Mutational analysis of a minibinder against a Caryophanon macro domain-containing protein

The target was a macro domain-containing protein from Caryophanon.

Target sequence: MPYEFVNTPIEQMSVEAIVNPTNMFMQFSEGLSARLSECAGPAMQQDCTKLAPLHADEILITQGYNLPAKWVLHVLVPQWIEQGEEAISLCYARILQDAVTQRIHSLAMPLLCCEQVGFPKERSRQLATEVMDVFLRKHPTLHIYITDEQTPSA

Starting binder: QSFKEFLELLASMSPEELKAAKKEAKEEKKEYKKKRKKRRDDDDERERDRRPFRYRVNMDDYIFLIEFLLDLKRARARR

Folding the sequences together gives this model.
Amino acid sequence: MPYEFVNTPIEQMSVEAIVNPTNMFMQFSEGLSARLSECAGPAMQQDCTKLAPLHADEILITQGYNLPAKWVLHVLVPQWIEQGEEAISLCYARILQDAVTQRIHSLAMPLLCCEQVGFPKERSRQLATEVMDVFLRKHPTLHIYITDEQTPSA
Amino acid sequence: QSFKEFLELLASMSPEELKAAKKEAKEEKKEYKKKRKKRRDDDDERERDRRPFRYRVNMDDYIFLIEFLLDLKRARARR
Repeated sequence: MPYEFVNTPIEQMSVEAIVNPTNMFMQFSEGLSARLSECAGPAMQQDCTKLAPLHADEILITQGYNLPAKWVLHVLVPQWIEQGEEAISLCYARILQDAVTQRIHSLAMPLLCCEQVGFPKERSRQLATEVMDVFLRKHPTLHIYITDEQTPSA
Repeated sequence: QSFKEFLELLASMSPEELKAAKKEAKEEKKEYKKKRKKRRDDDDERERDRRPFRYRVNMDDYIFLIEFLLDLKRARARR
């Protein structure tokens, strides 16, 4: 199966790349980004602070530092209230395409827009599933893990 | 900023508008190639170097997003 929903915390995923949804200043002060920063060690925050701001039309790719993942993809997520659900779907698609462009074969990412801007988890999961189903028909070699520590096992 | 506006515009488009946008973007790509922009092979070198790398949306990414949204809408319509 080319994608899975997993309960494993993203900072523990041993994959080629993980996604860090962050703010434009790349301040890793709360939530998932804080957990990544704590596990990665101080150099990740220090390096990203020098490279801020992060713009909507780019991702910043860094090494994994002390994380088990090889790479970290630092991205902005859309403000869904203003931009609508399609912006979330396009954000998922854009991230997957970026991973392929960077020759990443295994990728872990959280449900988007949930922690950061309050989008409902189940709906983000539906959007992610929909996007991955369409995307992977053309890119069957990418393995995707969607992390959600709070999602109940069915 | 212009990418955020692009996403907002795409999100509001009908399938007919998306098809027109795809055609326009492909024409822009043809004009871009006529200006003979050189390609780079240095992506492999960057992986070995492990330095931070910014990847910015390019013309192929814009076309991908338009095509992807069309594919997504078609998949939704078939349900």

All structures and binding effects described here were predicted by computation, not measured.

1. The first round changed binder glutamate 8 to glycine, arginine 54 to glutamate, arginine 56 to leucine and leucine 65 to arginine. Both arginines had formed salt bridges with target Glu58, while Glu8 met target Gln83 and Leu65 met target Leu90 and Arg94. The variant was predicted to bind far more weakly than the starting design, which remained the incumbent. No reliable complex emerged, possibly because an acidic patch had lost its positive partners.

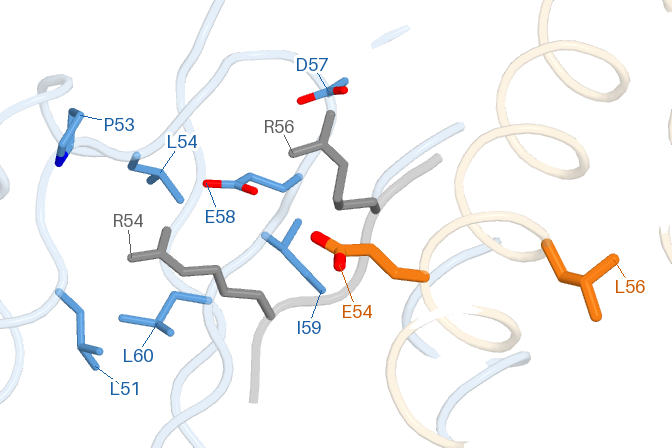
Binder positions 54 (arginine to glutamate) and 56 (arginine to leucine), overlaid on the earlier pose near target Asp57 and Glu58, with old side chains gray, new ones orange and target residues blue. These views use one predicted model apiece and draw its polar contacts as dashes; only those that persist from model to model count as bonds in the text.

2. Alanine 11 went to serine, aspartate 44 to threonine, arginine 56 to glutamine and phenylalanine 68 to tyrosine. Phe68 had rested on target Ala93, Val131, Val134 and Phe135. Predicted binding was much weaker, with no dependable pose. A hydroxyl may suit that nonpolar patch poorly, although Arg56's salt bridges were also forfeited.

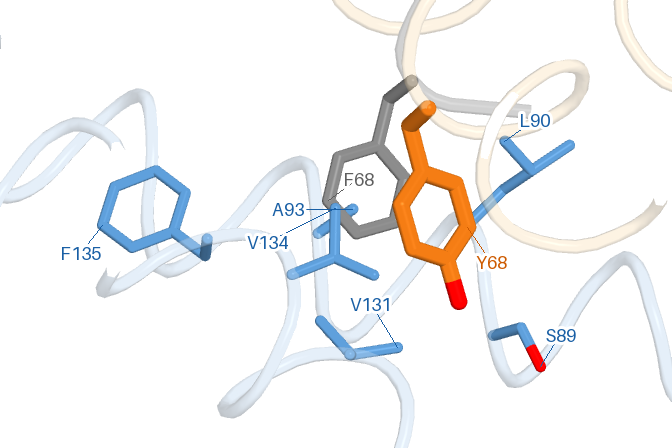
Phenylalanine 68 to tyrosine, with target Ala93, Val131, Val134 and Phe135.

3. This round combined arginine 51 to glutamine, phenylalanine 64 to leucine, leucine 69 to isoleucine and alanine 75 to serine. Only Phe64 had made substantial contact, covering target Ala93, Gln97 and Phe135. The design was predicted to bind more weakly. Ile69 settled against target Leu90, but Leu64 merely grazed target Gln97, suggesting that it could not replace the ring.

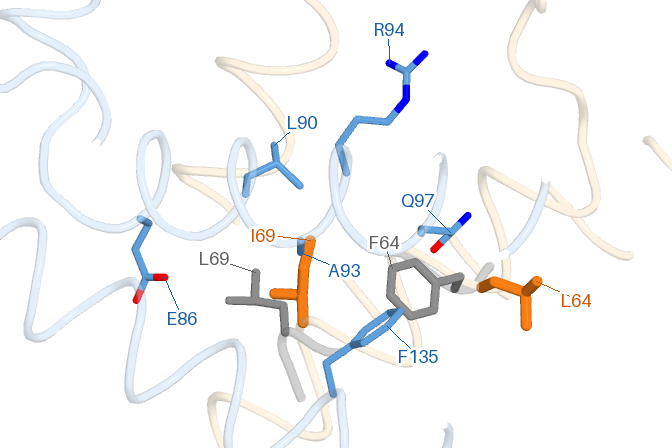
Phenylalanine 64 to leucine and leucine 69 to isoleucine, near target Leu90, Gln97 and Phe135.

4. Lysine 4 became valine, aspartate 44 glutamate, arginine 50 alanine and phenylalanine 64 valine. Lys4 had touched target Gln83, and Arg50 target Trp71. Weaker binding was predicted. Both contacts disappeared, and Val64 held only target Gln97, so the shorter side chains probably left too much surface uncovered.

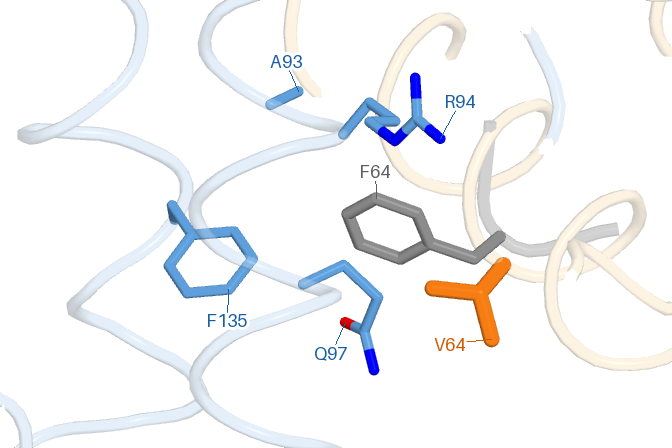
Phenylalanine 64 to valine, with target Ala93, Gln97 and Phe135.

5. The mutations were leucine 7 to histidine, glutamate 8 to aspartate, arginine 50 to serine and leucine 72 to lysine. The leucines had lain against target Leu90 and Glu130, respectively. This variant was predicted to bind much more weakly and had no trustworthy pose. Polar replacements may have loosened the packing of the binder's first and third helices.

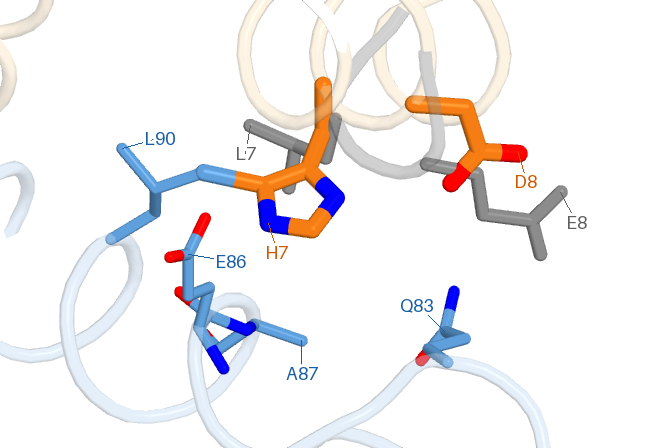
Leucine 7 to histidine and glutamate 8 to aspartate, near target Gln83 and Leu90.

6. Arginine 50 and phenylalanine 68 were changed to leucine, and leucines 69 and 72 to lysine. Of these, Phe68 had the broadest footprint, and Leu69 only brushed the target. Modelled binding weakened greatly. Lys69 and Lys72 formed salt bridges with target Glu86 and Glu130, but Leu68 lost target Ala93 and Phe135, and Leu50 left target Trp71. The new ion pairs apparently could not repay the lost packing.

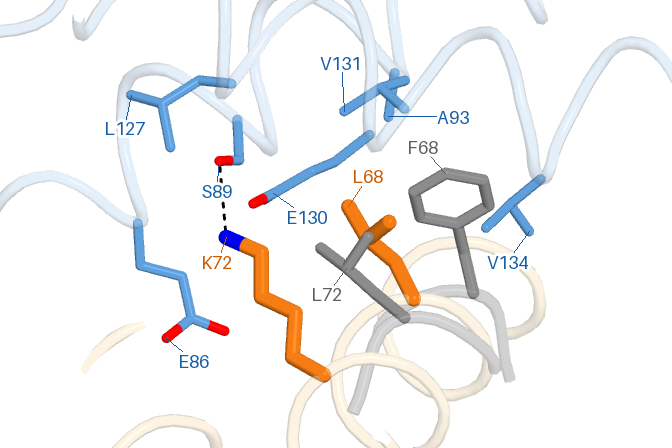
Phenylalanine 68 to leucine and leucine 72 to lysine, near target Glu130, Val131 and Val134.

7. Phenylalanine 3 went to valine, aspartate 44 to glutamine, proline 52 to alanine and phenylalanine 68 to glutamate. Phe3 had contacted target Ala56 and Asp57, and Pro52 target Leu51 and Thr62. The prediction was for far weaker binding, without a credible complex. Burying a carboxylate on Phe68's nonpolar site was a likely cost.

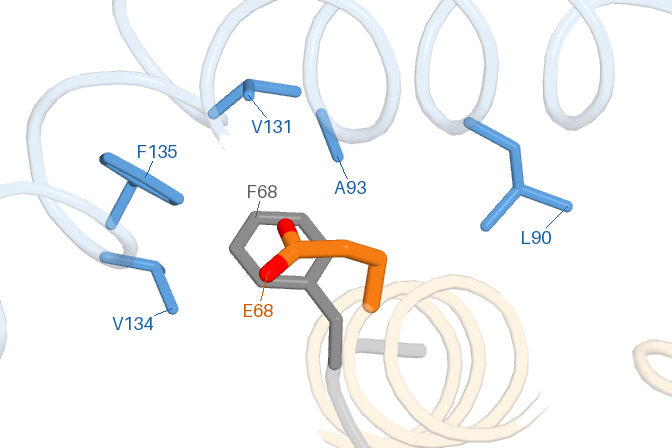
Phenylalanine 68 to glutamate, overlaid on the earlier pose near target Val131, Val134 and Phe135.

8. This round changed aspartate 43 to glutamate, arginine 50 to leucine, leucine 65 to valine and arginine 76 to proline. Arg76, in the binder's third helix, had paired with target Glu86 and Glu130. The variant was expected to bind much more weakly, and its placement was uncertain. Proline lacks a backbone amide hydrogen and may have disrupted the helix.

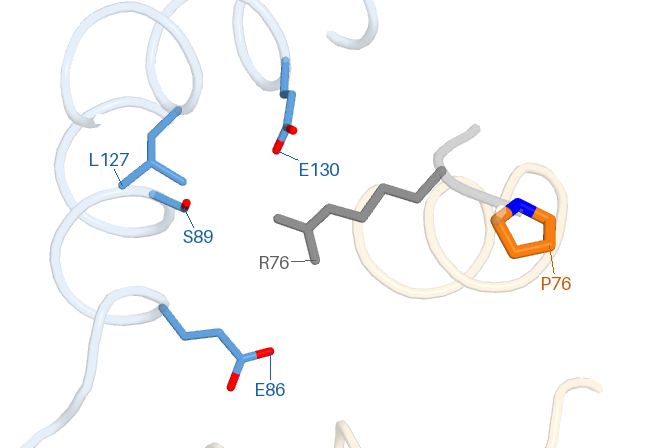
Arginine 76 to proline, near target Glu86 and Glu130.

9. Leucine 7 became methionine, arginine 54 phenylalanine, phenylalanine 64 tyrosine and leucine 65 proline. Besides pairing with target Glu58, Arg54 had donated hydrogen bonds to the backbone of target Leu51 and Pro53. Predicted binding fell sharply, and no reliable pose was found. Phenylalanine cannot supply those bonds, and a mid-helix proline probably added strain.

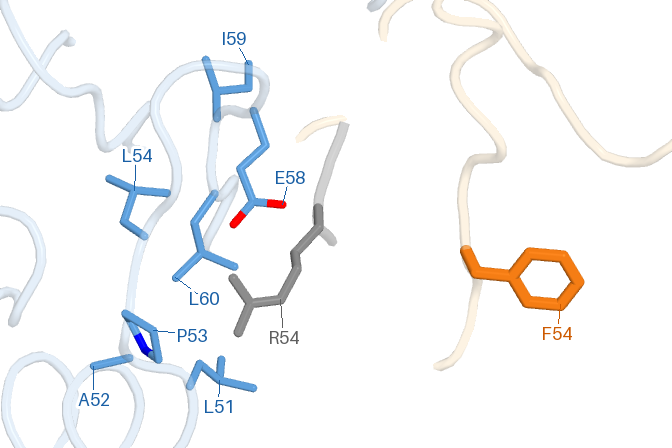
Arginine 54 to phenylalanine, overlaid on the earlier pose near target Leu51, Pro53 and Glu58.

10. Glutamine 1 went to methionine, alanine 11 to glutamine, aspartate 44 to valine and lysine 73 to arginine. Ala11 had rested on target Glu86, which Lys73 scarcely reached; the other two made no steady contact. The design was predicted to bind more tightly and became the incumbent. Gln11 hydrogen-bonded to the backbone of target Gln83 and Ala87, Arg73 formed a salt bridge with target Glu86, and binder Arg76 gained a hydrogen bond to target Ser89. Longer polar side chains plausibly helped by reaching unused partners, though no mutation was tested alone.

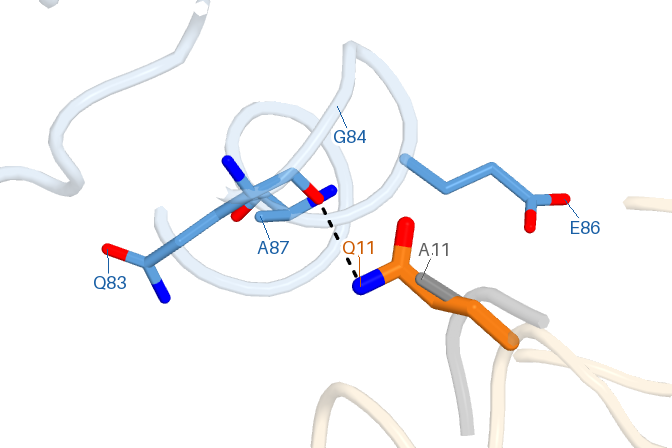
Alanine 11 to glutamine, with target Gln83, Glu86 and Ala87.

11. The next mutations were phenylalanine 3 to tyrosine, lysine 4 to aspartate, tyrosine 32 to leucine and arginine 76 to leucine. Phe3 and Lys4 had touched target Ala56, Asp57 and Gln83, and Tyr32 lay outside the interface. Arg76 had engaged target Glu86, Ser89 and Glu130, but sat near the like charge of target Arg123. Tighter binding was predicted, and all four mutations were carried forward. Tyr3 kept the ring's contacts, Asp4 made only glancing ones, and Leu76 lay against target Glu130. Relief of repulsion may have contributed, but with salt bridges lost, the contacts did not clearly explain the gain.

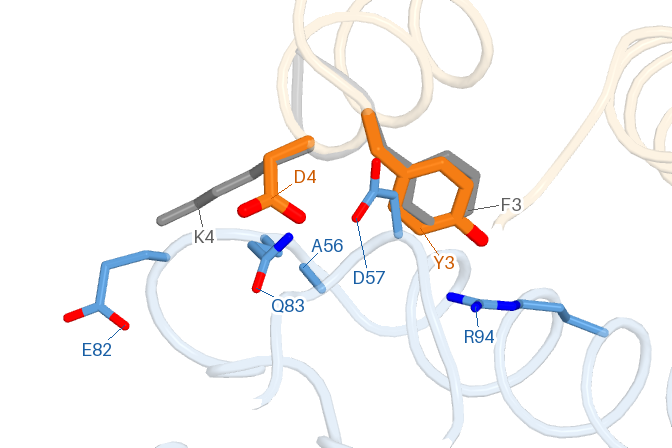
Phenylalanine 3 to tyrosine and lysine 4 to aspartate, near target Ala56, Asp57 and Gln83.

12. Aspartate 4 and arginine 46 were changed to phenylalanine, phenylalanine 64 to leucine and leucine 65 to isoleucine. Only Phe64 had been firmly engaged in the incumbent. The variant was predicted to bind more weakly. Phe4 spread across target Ala56, Leu76, Val77, Pro78 and Gln83, and Ile65 met target Leu90 and Ala93, yet Leu64 lost target Ala93 and Phe135. As in rounds 3 and 4, added contacts seemed unable to offset the missing ring.

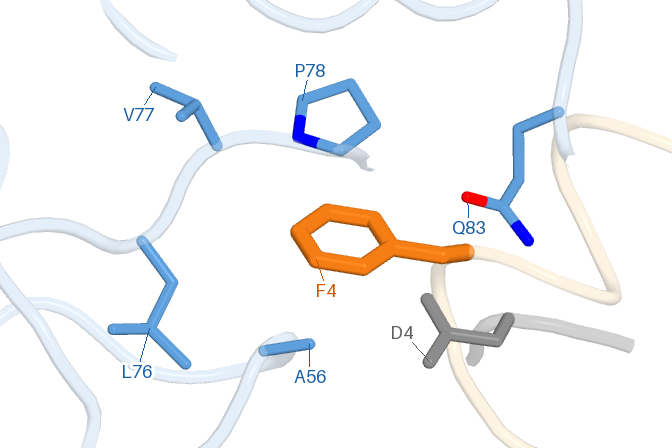
Aspartate 4 to phenylalanine, with target Ala56, Leu76, Val77, Pro78 and Gln83.

13. Glutamate 47 went to glutamine, arginine 51 to glycine, tyrosine 55 to lysine and arginine 79 to glutamine. Tyr55, in the binder's strand, had lain on target Ile59, Asp98 and Thr101, and Arg79 had paired with target Glu130. Predicted binding was essentially unchanged, and the incumbent stayed. Lys55 preserved the backbone hydrogen bond to target Ile59 and paired with target Asp98, though close to target Arg94, while Gln79 disengaged. Gains and losses may have cancelled.

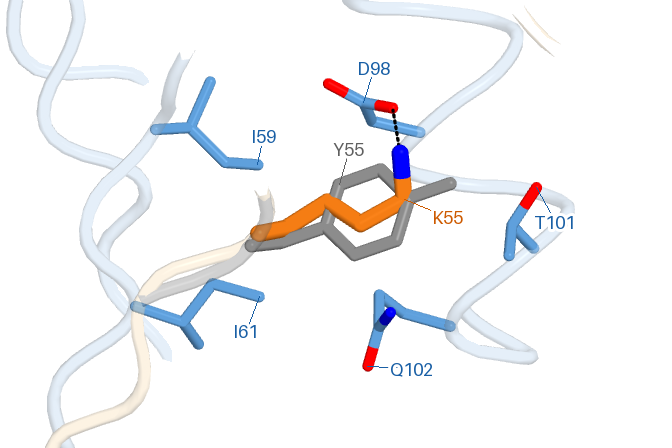
Tyrosine 55 to lysine, with target Ile59, Asp98 and Thr101.

14. This round combined aspartate 4 to glutamate, arginine 54 to histidine, arginine 56 to tryptophan and phenylalanine 68 to tyrosine. The arginines had served target Asp57 and Glu58, and Phe68 the nonpolar patch. Binding was predicted to be far weaker, with no convincing pose. Neither histidine nor tryptophan offers arginine's dependable charge, and Tyr68 may have compounded the loss.

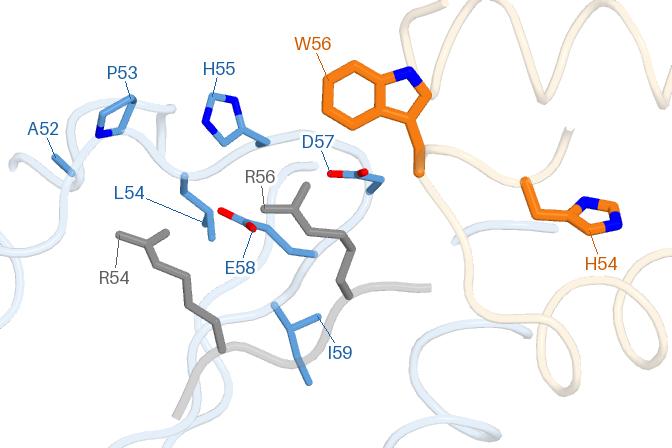
Arginine 54 to histidine and arginine 56 to tryptophan, overlaid on the earlier pose near target Asp57 and Glu58.

15. Leucine 7 and arginine 54 became asparagine, glutamate 47 arginine and aspartate 49 glutamine. Arg54 had gripped target Leu51, Pro53 and Glu58; the others had made little or no contact. The result was predicted to bind more weakly. Arg47 reached target Trp71 and Gln102, and Asn54 hydrogen-bonded to target Glu58. However, the salt bridge and the bonds to the target backbone vanished, probably because asparagine is short and neutral.

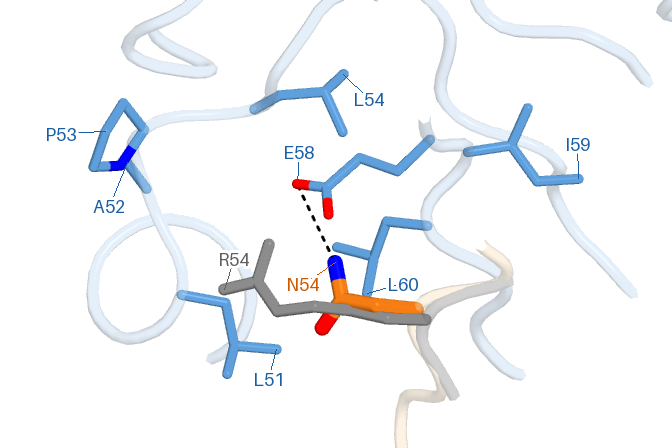
Arginine 54 to asparagine, with target Leu51, Pro53 and Glu58.

16. Glutamate 47 went to glutamine, valine 57 to asparagine, leucine 65 to valine and phenylalanine 68 to leucine. Val57 had shared a backbone hydrogen bond with target Asp57, and Phe68 had covered its usual patch. Much weaker binding was predicted. Asn57 kept that bond and added others to target Arg94 and Asp98, but Leu68 lost target Val131 and Phe135. As in round 6, leucine appeared too small for the site.

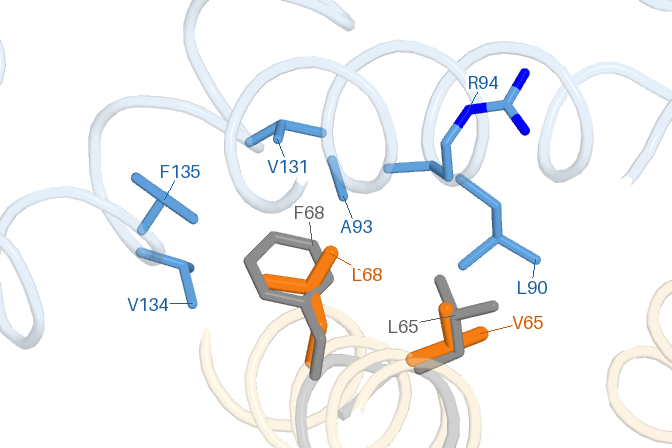
Phenylalanine 68 to leucine and leucine 65 to valine, near target Leu90, Ala93, Val131 and Phe135.

17. The mutations were arginine 50 to isoleucine, arginine 54 to serine, arginine 56 to asparagine and leucine 72 to isoleucine. The arginines had contacted target Trp71 and the stretch from Leu51 to Glu58, and Leu72 target Glu130. The design was predicted to bind far more weakly. Ile72 added target Val134, but the pose shifted, all three former arginine positions disengaged, and binder Phe53 lost its backbone bond to target Ile61. The arginines had probably helped anchor the strand.

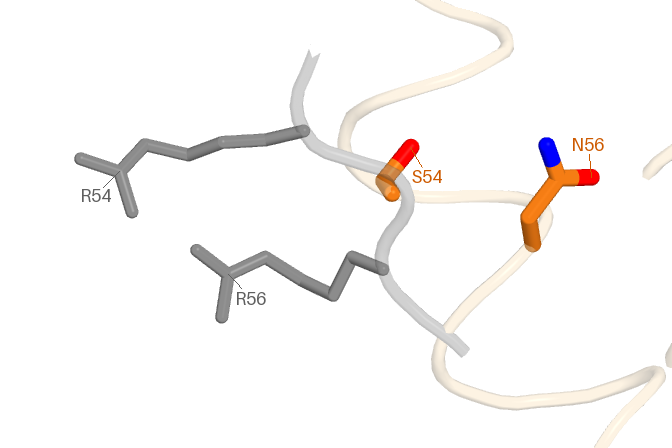
Arginine 54 to serine and arginine 56 to asparagine, with the old binder overlaid on the new pose and no target residue near enough to draw.

18. Leucine 65 became aspartate, phenylalanine 68 lysine, aspartate 71 glutamate and leucine 72 glycine. All lay on the third helix's binding face, where Asp71 had paired with target Lys138. Predicted binding was much weaker, and no dependable complex formed. Charges and a flexible glycine likely dismantled that largely hydrophobic face.

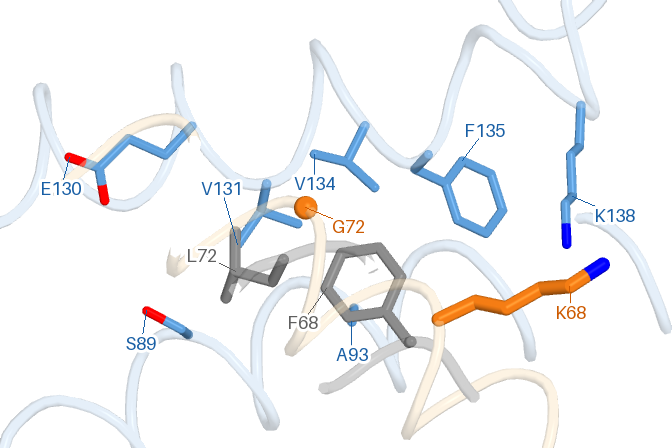
Phenylalanine 68 to lysine and leucine 72 to glycine, overlaid on the earlier pose near target Glu130, Val134 and Phe135.

The best design was that of round 11, which also carried the round 10 mutations. It had a confidently modelled interface and was predicted to bind more tightly than the start.

Final binder: MSYDEFLELLQSMSPEELKAAKKEAKEEKKELKKKRKKRRDDDVERERDRRPFRYRVNMDDYIFLIEFLLDLRRALARR

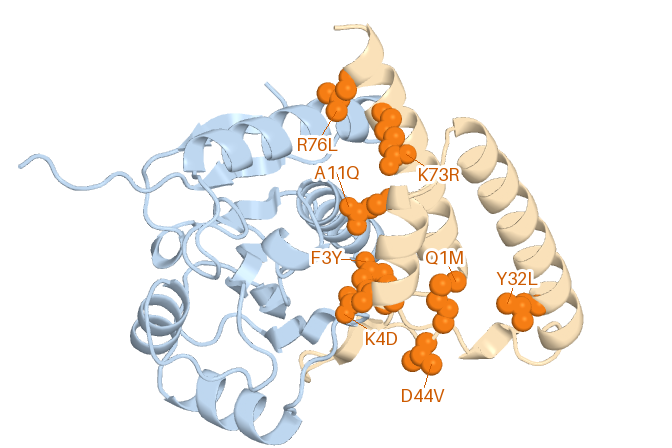
The final complex, with the target pale blue, the binder pale orange and side chains that differ from the start as orange spheres.

The predictions favored keeping two anchors, although mutations always came in groups and individual roles remained inferences. One was the segment from binder Phe53 to Val57, backbone-bonded to target Ile61, Ile59 and Asp57, with long, positive arginines at 54 and 56 facing target Asp57 and Glu58. The other was the third helix, with phenylalanines at 64 and 68 covering target Ala93, Val131, Val134 and Phe135, flanked by Leu65 and Leu72. Every variant altering any of these arginines, phenylalanines or leucines was predicted to bind more weakly.

At the rim, the predictions favored designs with long polar side chains near target Glu86, namely binder Gln11 and Arg73, and tolerated tyrosine at 3, lysine at 55 and leucine at 76. They disfavored smaller, hydroxylated or charged replacements for the two phenylalanines, loss of the strand's positive charges, and proline in the third helix. Extra contacts elsewhere never rescued a design that had given up an anchor.